# Shaping a nanobody against a MarR family regulator

An aspartate in a loop is the most distinctive residue of this site on a bacterial MarR family transcriptional regulator. Beside it runs a helix that presents alanines and a leucine among charged side chains.

Target sequence: MTTKRSLDIQVKRIYDSPAPDDGSRVLIDRLWPRGVSKERAGLDAWEKELAPSDELRRWYGHDPDHYDEFAARYRQELAEPARAAELDRLRALARAGRLTLLTATKDLPHGHVRVLTDVLTSS

Starting nanobody: EVQLVESGGGLVQPGRSLTLSCAASGFSSDILYAGWYRQAPGKQRELVAAITRYGTNYADSVKGRFTISRDNAKNSIYLQMNSLRPEDTALYYCAAFEFFSPPIYWGQGTQVTVSS

The predicted pose of the binder on its target:
Amino acid sequence: MTTKRSLDIQVKRIYDSPAPDDGSRVLIDRLWPRGVSKERAGLDAWEKELAPSDELRRWYGHDPDHYDEFAARYRQELAEPARAAELDRLRALARAGRLTLLTATKDLPHGHVRVLTDVLTSS
Amino acid sequence: EVQLVESGGGLVQPGRSLTLSCAASGFSSDILYAGWYRQAPGKQRELVAAITRYGTNYADSVKGRFTISRDNAKNSIYLQMNSLRPEDTALYYCAAFEFFSPPIYWGQGTQVTVSS
């Protein structure tokens, strides 16, 4: 229990202004957000393969009644061996300083980045 | 093309110091993350120290004894290891990755053995 590291992870919308203390800034959307230039985004990385599959995203449709099933299915996607290297990179960044996960999604409490944060911190 | 080459390992007595160096070459852009990892026989590889331009972090077992640093002019990452203990005995690896989703690159490792 006490051997697990505390990770400093925050979640912001990509449209929020970058702050000096954001640390590493990583976009977790499969598609590049509309109306955002690369310069204004200030990204250190874009981990689009960690976003939910197109299939899962379309099924969920941002319906809060489906959130629990979405979260369960997204955790299964994140558990696939093909995602391990990307997760390890994010954990590495979060251990070296603050990690800011960015998304265009409006509903942060019922969004994929909340689930990803839980997965990053549970290992 | 991309290479990380560790050096500086060896056999030392408990309480002594070593400096490990990691020479980086072949990267096409700036390094976002660099870290030192270690693996003792029969154990899982563990993070020892990490550095980005946003900060550093250390494993609890080495905090206060080890210092990671980076020299961008020499394209090198260092691990200063003070007050070495037998439990620090391991193969030490340098790891790094660039901005924008390139793979994590690993060195081949340098052995550190702390024994009287």

At the outset, the binder's R53, Y54, F99 and F100 gathered around that aspartate, target D44, while its Y33, F97 and I104 lay against the helix. Numbering is sequential along each chain and follows no antibody scheme. Every replacement was made in the binder, on the best design so far, called the parent. All structures, and all gains or losses in binding, were computed rather than measured.

## Design 1

Incorporating Y to F at position 54, Y to I at 58, A to I at 59 and F to L at 97 was predicted to reduce affinity sharply. Binder Y54 had hydrogen-bonded to target D44, and binder F97 had covered the helix. The variant could not be placed reliably, and no single replacement can be blamed.

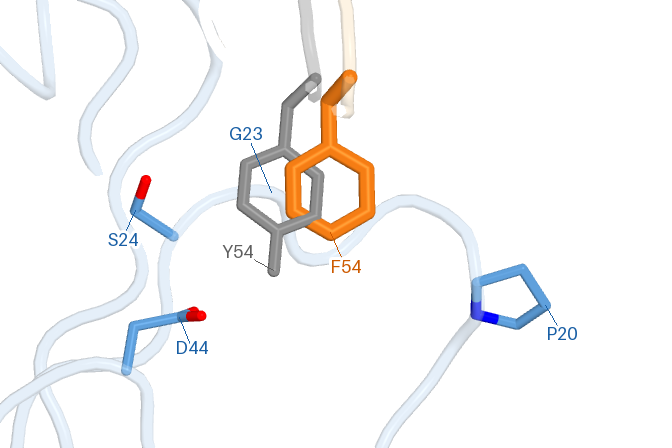
Y to F at position 54, old side chain gray and new orange, with target P20, G23, S24 and D44 in blue. In every panel, a dashed line is a polar contact in that particular model; some don't hold up in repeat predictions, and the text doesn't count them.

## Design 2

All told, the variant with Y to H at position 54 was predicted to bind more strongly, and became the parent. Histidine kept the hydrogen bond to target D44 and added another to the backbone of target G23. Its compact ring, with two nitrogens, probably suited these polar loop partners better.

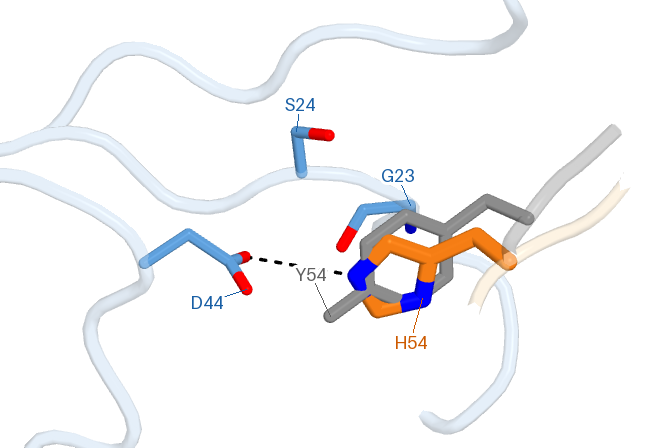
Y to H at position 54, with target G23, S24 and D44.

## Design 3

Computationally, the binder carrying Y to W at position 33 bound far less favorably than the parent. Tyrosine had rested on target A92, L93 and A96. With tryptophan no dependable complex emerged, perhaps because the larger ring was hard to accommodate there.

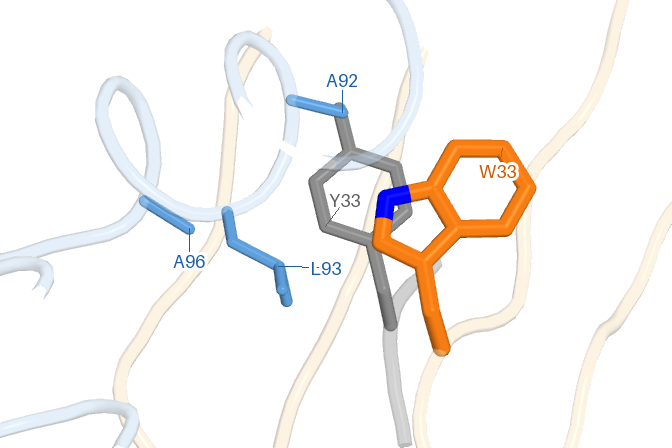
Y to W at position 33, with target A92, L93 and A96.

## Design 4

For H to F at position 54, the predicted strength of binding shrank greatly, and the binder's placement became uncertain. A phenyl ring cannot reproduce histidine's hydrogen bonds to target G23 and D44, a likely reason for the loss.

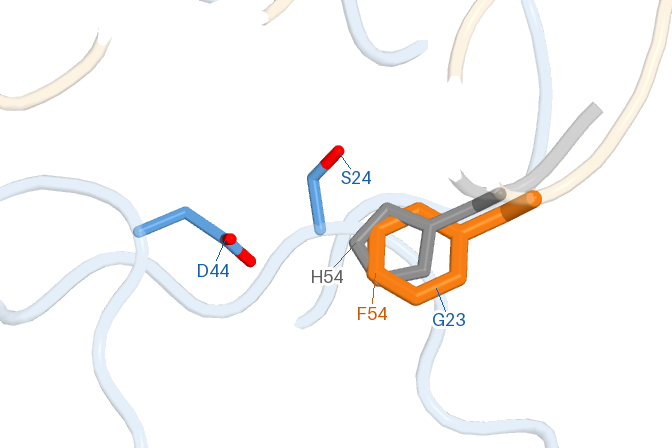
H to F at position 54, with target G23, S24 and D44.

## Design 5

With I to V at position 104, the modelled grip on the target loosened. Isoleucine had reached target D88 and R89, whereas valine met only R89, so the extra carbon apparently supplied useful packing.

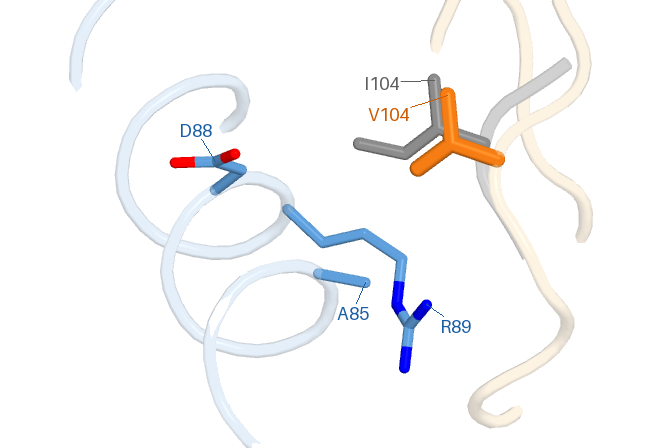
I to V at position 104, with target A85, D88 and R89.

## Design 6

Incorporating F to S at position 100 was predicted to boost affinity, and was carried forward. Phenylalanine had lain against target L43, D44 and W46, with a main-chain hydrogen bond to D44; serine merely grazed target R89. However, binder D60 gained a salt bridge to target R5, and binder F99 reached target A45. Removing the ring may have let the whole binder settle better.

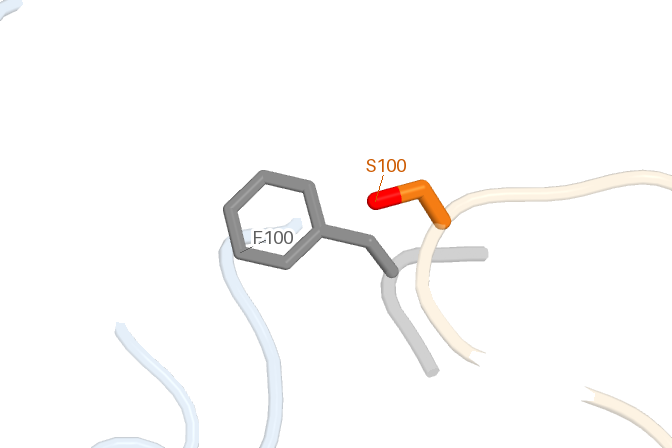
F to S at position 100, with the old binder superimposed on the new pose.

## Design 7

All told, the variant with Y to F at position 33, A to M at 50, H to N at 54 and F to D at 97 was predicted to bind far more weakly. It docked differently, with binder M50 taking over target A92 and L93 from the aromatic rings. Binder D97 formed a salt bridge with target R89, apparently too little compensation.

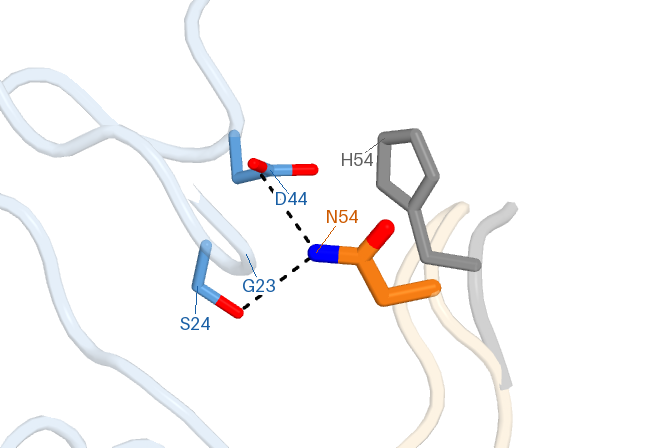
H to N at position 54, with target G23, S24 and D44, the old binder superimposed on the new pose.

## Design 8

Computationally, the binder carrying H to Y at position 54 bound much less favorably than the parent. Tyrosine still hydrogen-bonded to target D44 but lost the bond to the target's G23 backbone. This mirrored design 2, strengthening the inference that the backbone bond mattered.

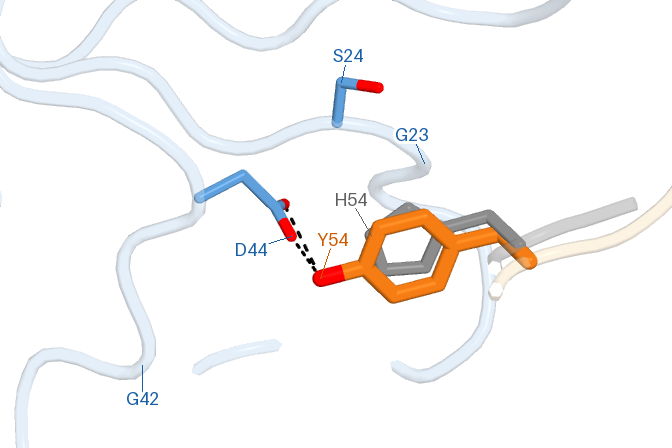
H to Y at position 54, with target G23, S24, G42 and D44.

## Design 9

For Y to F at position 33, T to N at 52, E to D at 98 and F to P at 99, predicted binding persisted at about the same strength, and the parent stayed. Binder N52 and the D98 backbone gained hydrogen bonds to target S24 and R89, respectively. Binder F33 lost target L93, and P99 gave up most of phenylalanine's loop packing, so gains and losses may have cancelled.

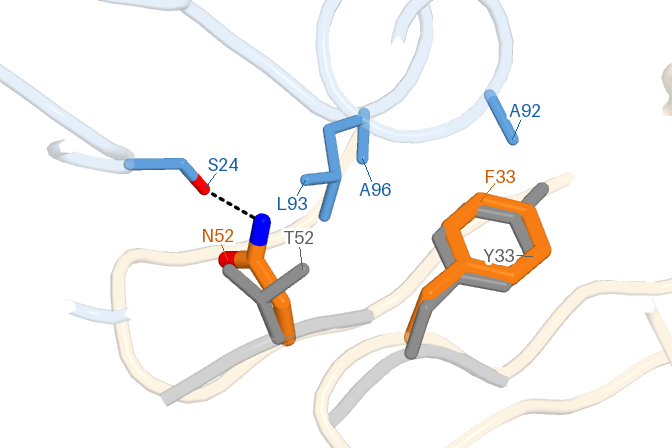
Y to F at position 33 and T to N at 52, with target S24, A92, L93 and A96.

## Design 10

With S to G at position 100, the computed grip loosened greatly. Neither residue made much contact, though binder F99 lost target A45. The contacts hardly explain so large a drop; glycine may have left CDR3 too flexible.

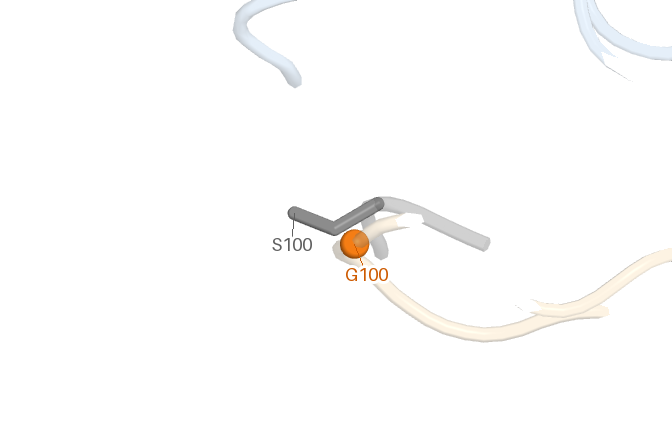
S to G at position 100, with no target residue near enough to draw.

## Design 11

Incorporating F to R at position 97 was predicted to reduce affinity severely, and left no convincing binding mode. Phenylalanine had covered target R89, A92 and L93. Arginine would bring positive charge onto a nonpolar patch beside another arginine, presumably a poor match.

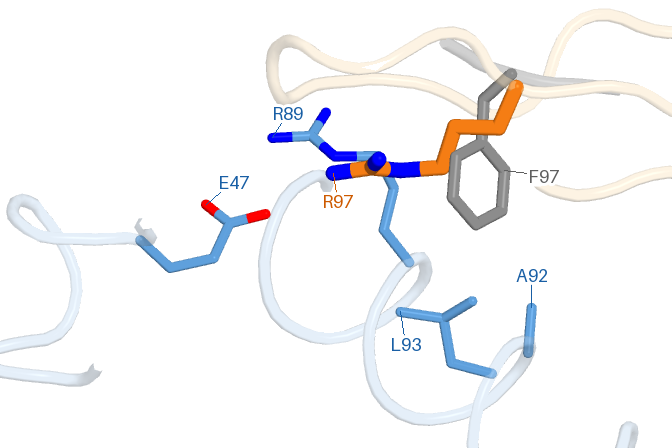
F to R at position 97, superimposed on the parent's pose, with target E47, R89, A92 and L93.

## Design 12

All told, the variant with L to V at position 32, T to V at 56, S to E at 100 and I to R at 104 was predicted to bind more weakly. Binder R104 gained a salt bridge and a backbone hydrogen bond with target D88. Yet isoleucine's packing was gone, and binder V32 fell short of target L93. The lost nonpolar contact may have outweighed the polar gains.

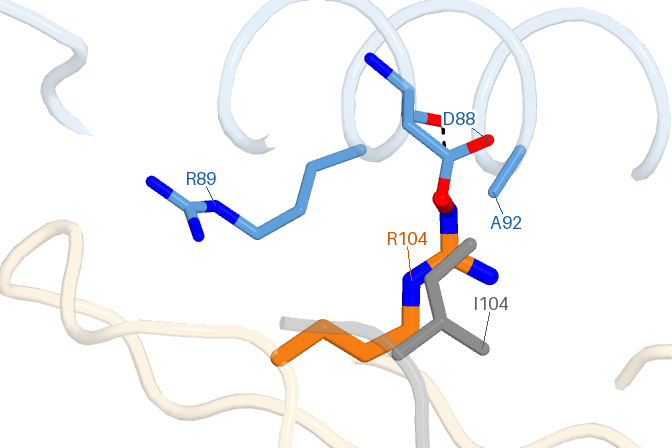
I to R at position 104, with target D88, R89 and A92.

## Design 13

Computationally, the binder carrying Y to I at position 33 bound far less favorably than the parent, with no well-defined position on the target. A branched aliphatic side chain probably could not spread across target A92, L93 and A96 as the flat ring had.

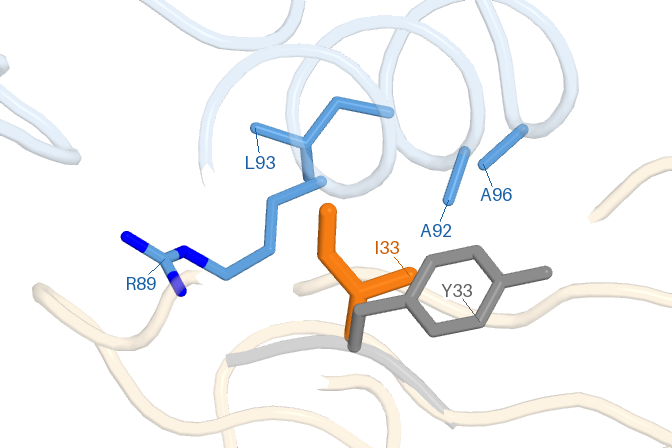
Y to I at position 33, superimposed on the parent's pose, with target R89, A92, L93 and A96.

## Design 14

For Y to W at position 33, F to I at 99, S to T at 101 and I to W at 104, the expected strength of binding shrank. Here binder W33 did find a place, hydrogen-bonding to the backbone of target A92, but it lost target A96. Binder I99 only brushed target D44 and A45, and binder L47 and A50 lost their helix contacts, suggesting a less snug fit.

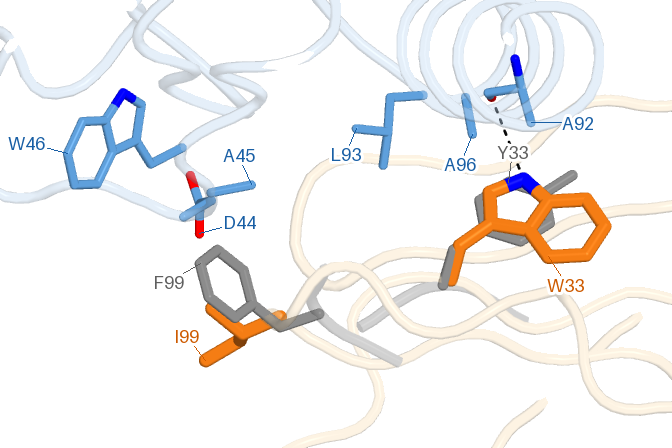
Y to W at position 33 and F to I at 99, with target D44, A45, W46, A92, L93 and A96.

## Design 15

With T to Q at position 52, H to S at 54, F to L at 99 and S to V at 100, the predicted grip loosened drastically. The complex was too uncertain to interpret. Losing binder H54 and F99, both partners of target D44, is a plausible but unproven cause.

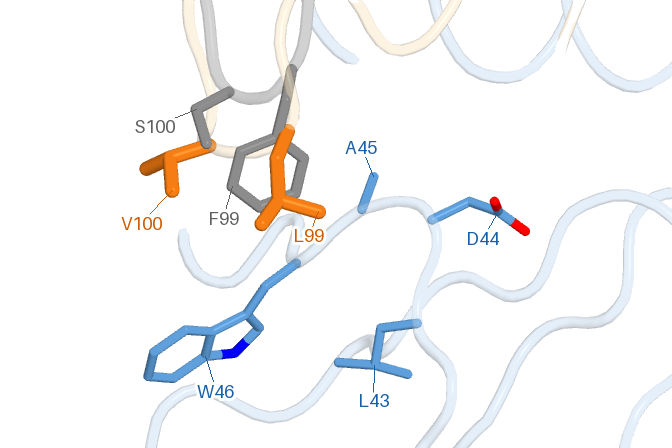
F to L at position 99 and S to V at 100, with target L43, D44, A45 and W46.

## Design 16

Incorporating Y to F at position 33, G to S at 55, E to D at 98 and P to M at 103 was predicted to boost affinity, giving a new parent. Binder F33 still covered target A92, L93 and A96, and binder S55 gained a hydrogen bond to the A96 backbone. Binder D98 made no steady contact, while M103 skimmed target A85 and R89. The new bond may have helped, but the credit belongs to the set.

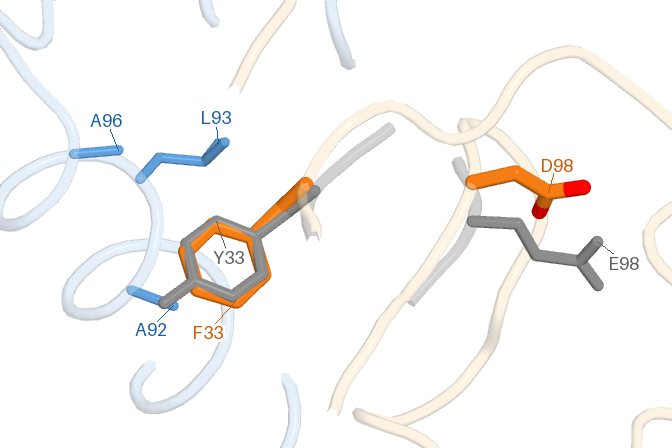
Y to F at position 33 and E to D at 98, with target A92, L93 and A96.

## Design 17

All told, the variant with S to R at position 55 was predicted to bind more weakly. Arginine traded the hydrogen bond to target A96 for one to the target's D21 backbone and leaned on target G97. Binder H54 also lost contact with target S24, hinting that the long side chain disturbed its neighbor.

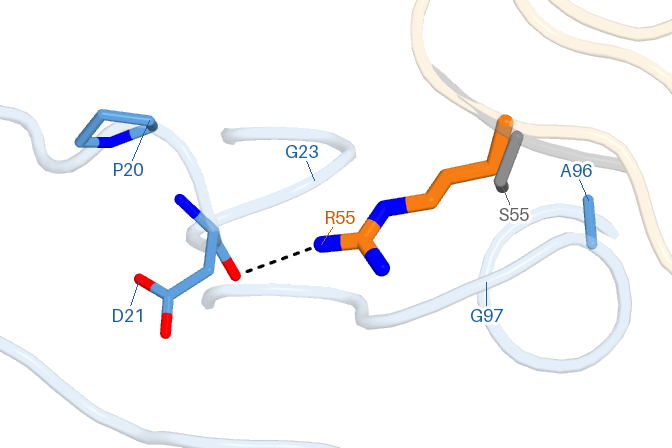
S to R at position 55, with target P20, D21, G23, A96 and G97.

## What the target wants

Design 16 was the best overall, predicted to bind far better than the start. It carried Y to H at position 54, F to S at 100, Y to F at 33, G to S at 55, E to D at 98 and P to M at 103.

Final sequence: EVQLVESGGGLVQPGRSLTLSCAASGFSSDILFAGWYRQAPGKQRELVAAITRHSTNYADSVKGRFTISRDNAKNSIYLQMNSLRPEDTALYYCAAFDFSSPMIYWGQGTQVTVSS

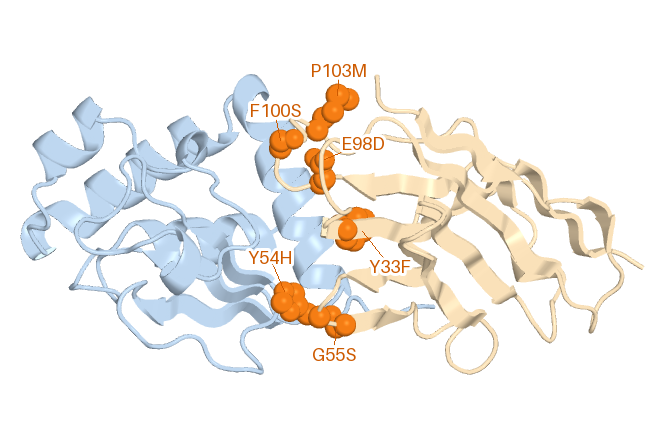
The final complex, target pale blue and binder pale orange, with side chains that differ from the start as orange spheres.

At the target's loops, the predictions favor precise polar contacts: above all histidine at binder position 54, linking the target's G23 backbone and D44. Binder R53 and F99 also flanked D44, though neither was varied alone. Along the helix, they favor six-membered aromatic rings at binder positions 33 and 97 over target A92 and L93, and isoleucine at 104 against target D88 and R89. They also favor serine at binder position 55, where it reached the target's backbone, and at 100, where its benefit seemed indirect.

The predictions argue against phenylalanine or tyrosine at binder position 54, tryptophan or isoleucine at 33, arginine at 55 or 97, glycine or phenylalanine at 100, and valine at 104. They also disfavored designs that gained a salt bridge while giving up their established packing on the helix.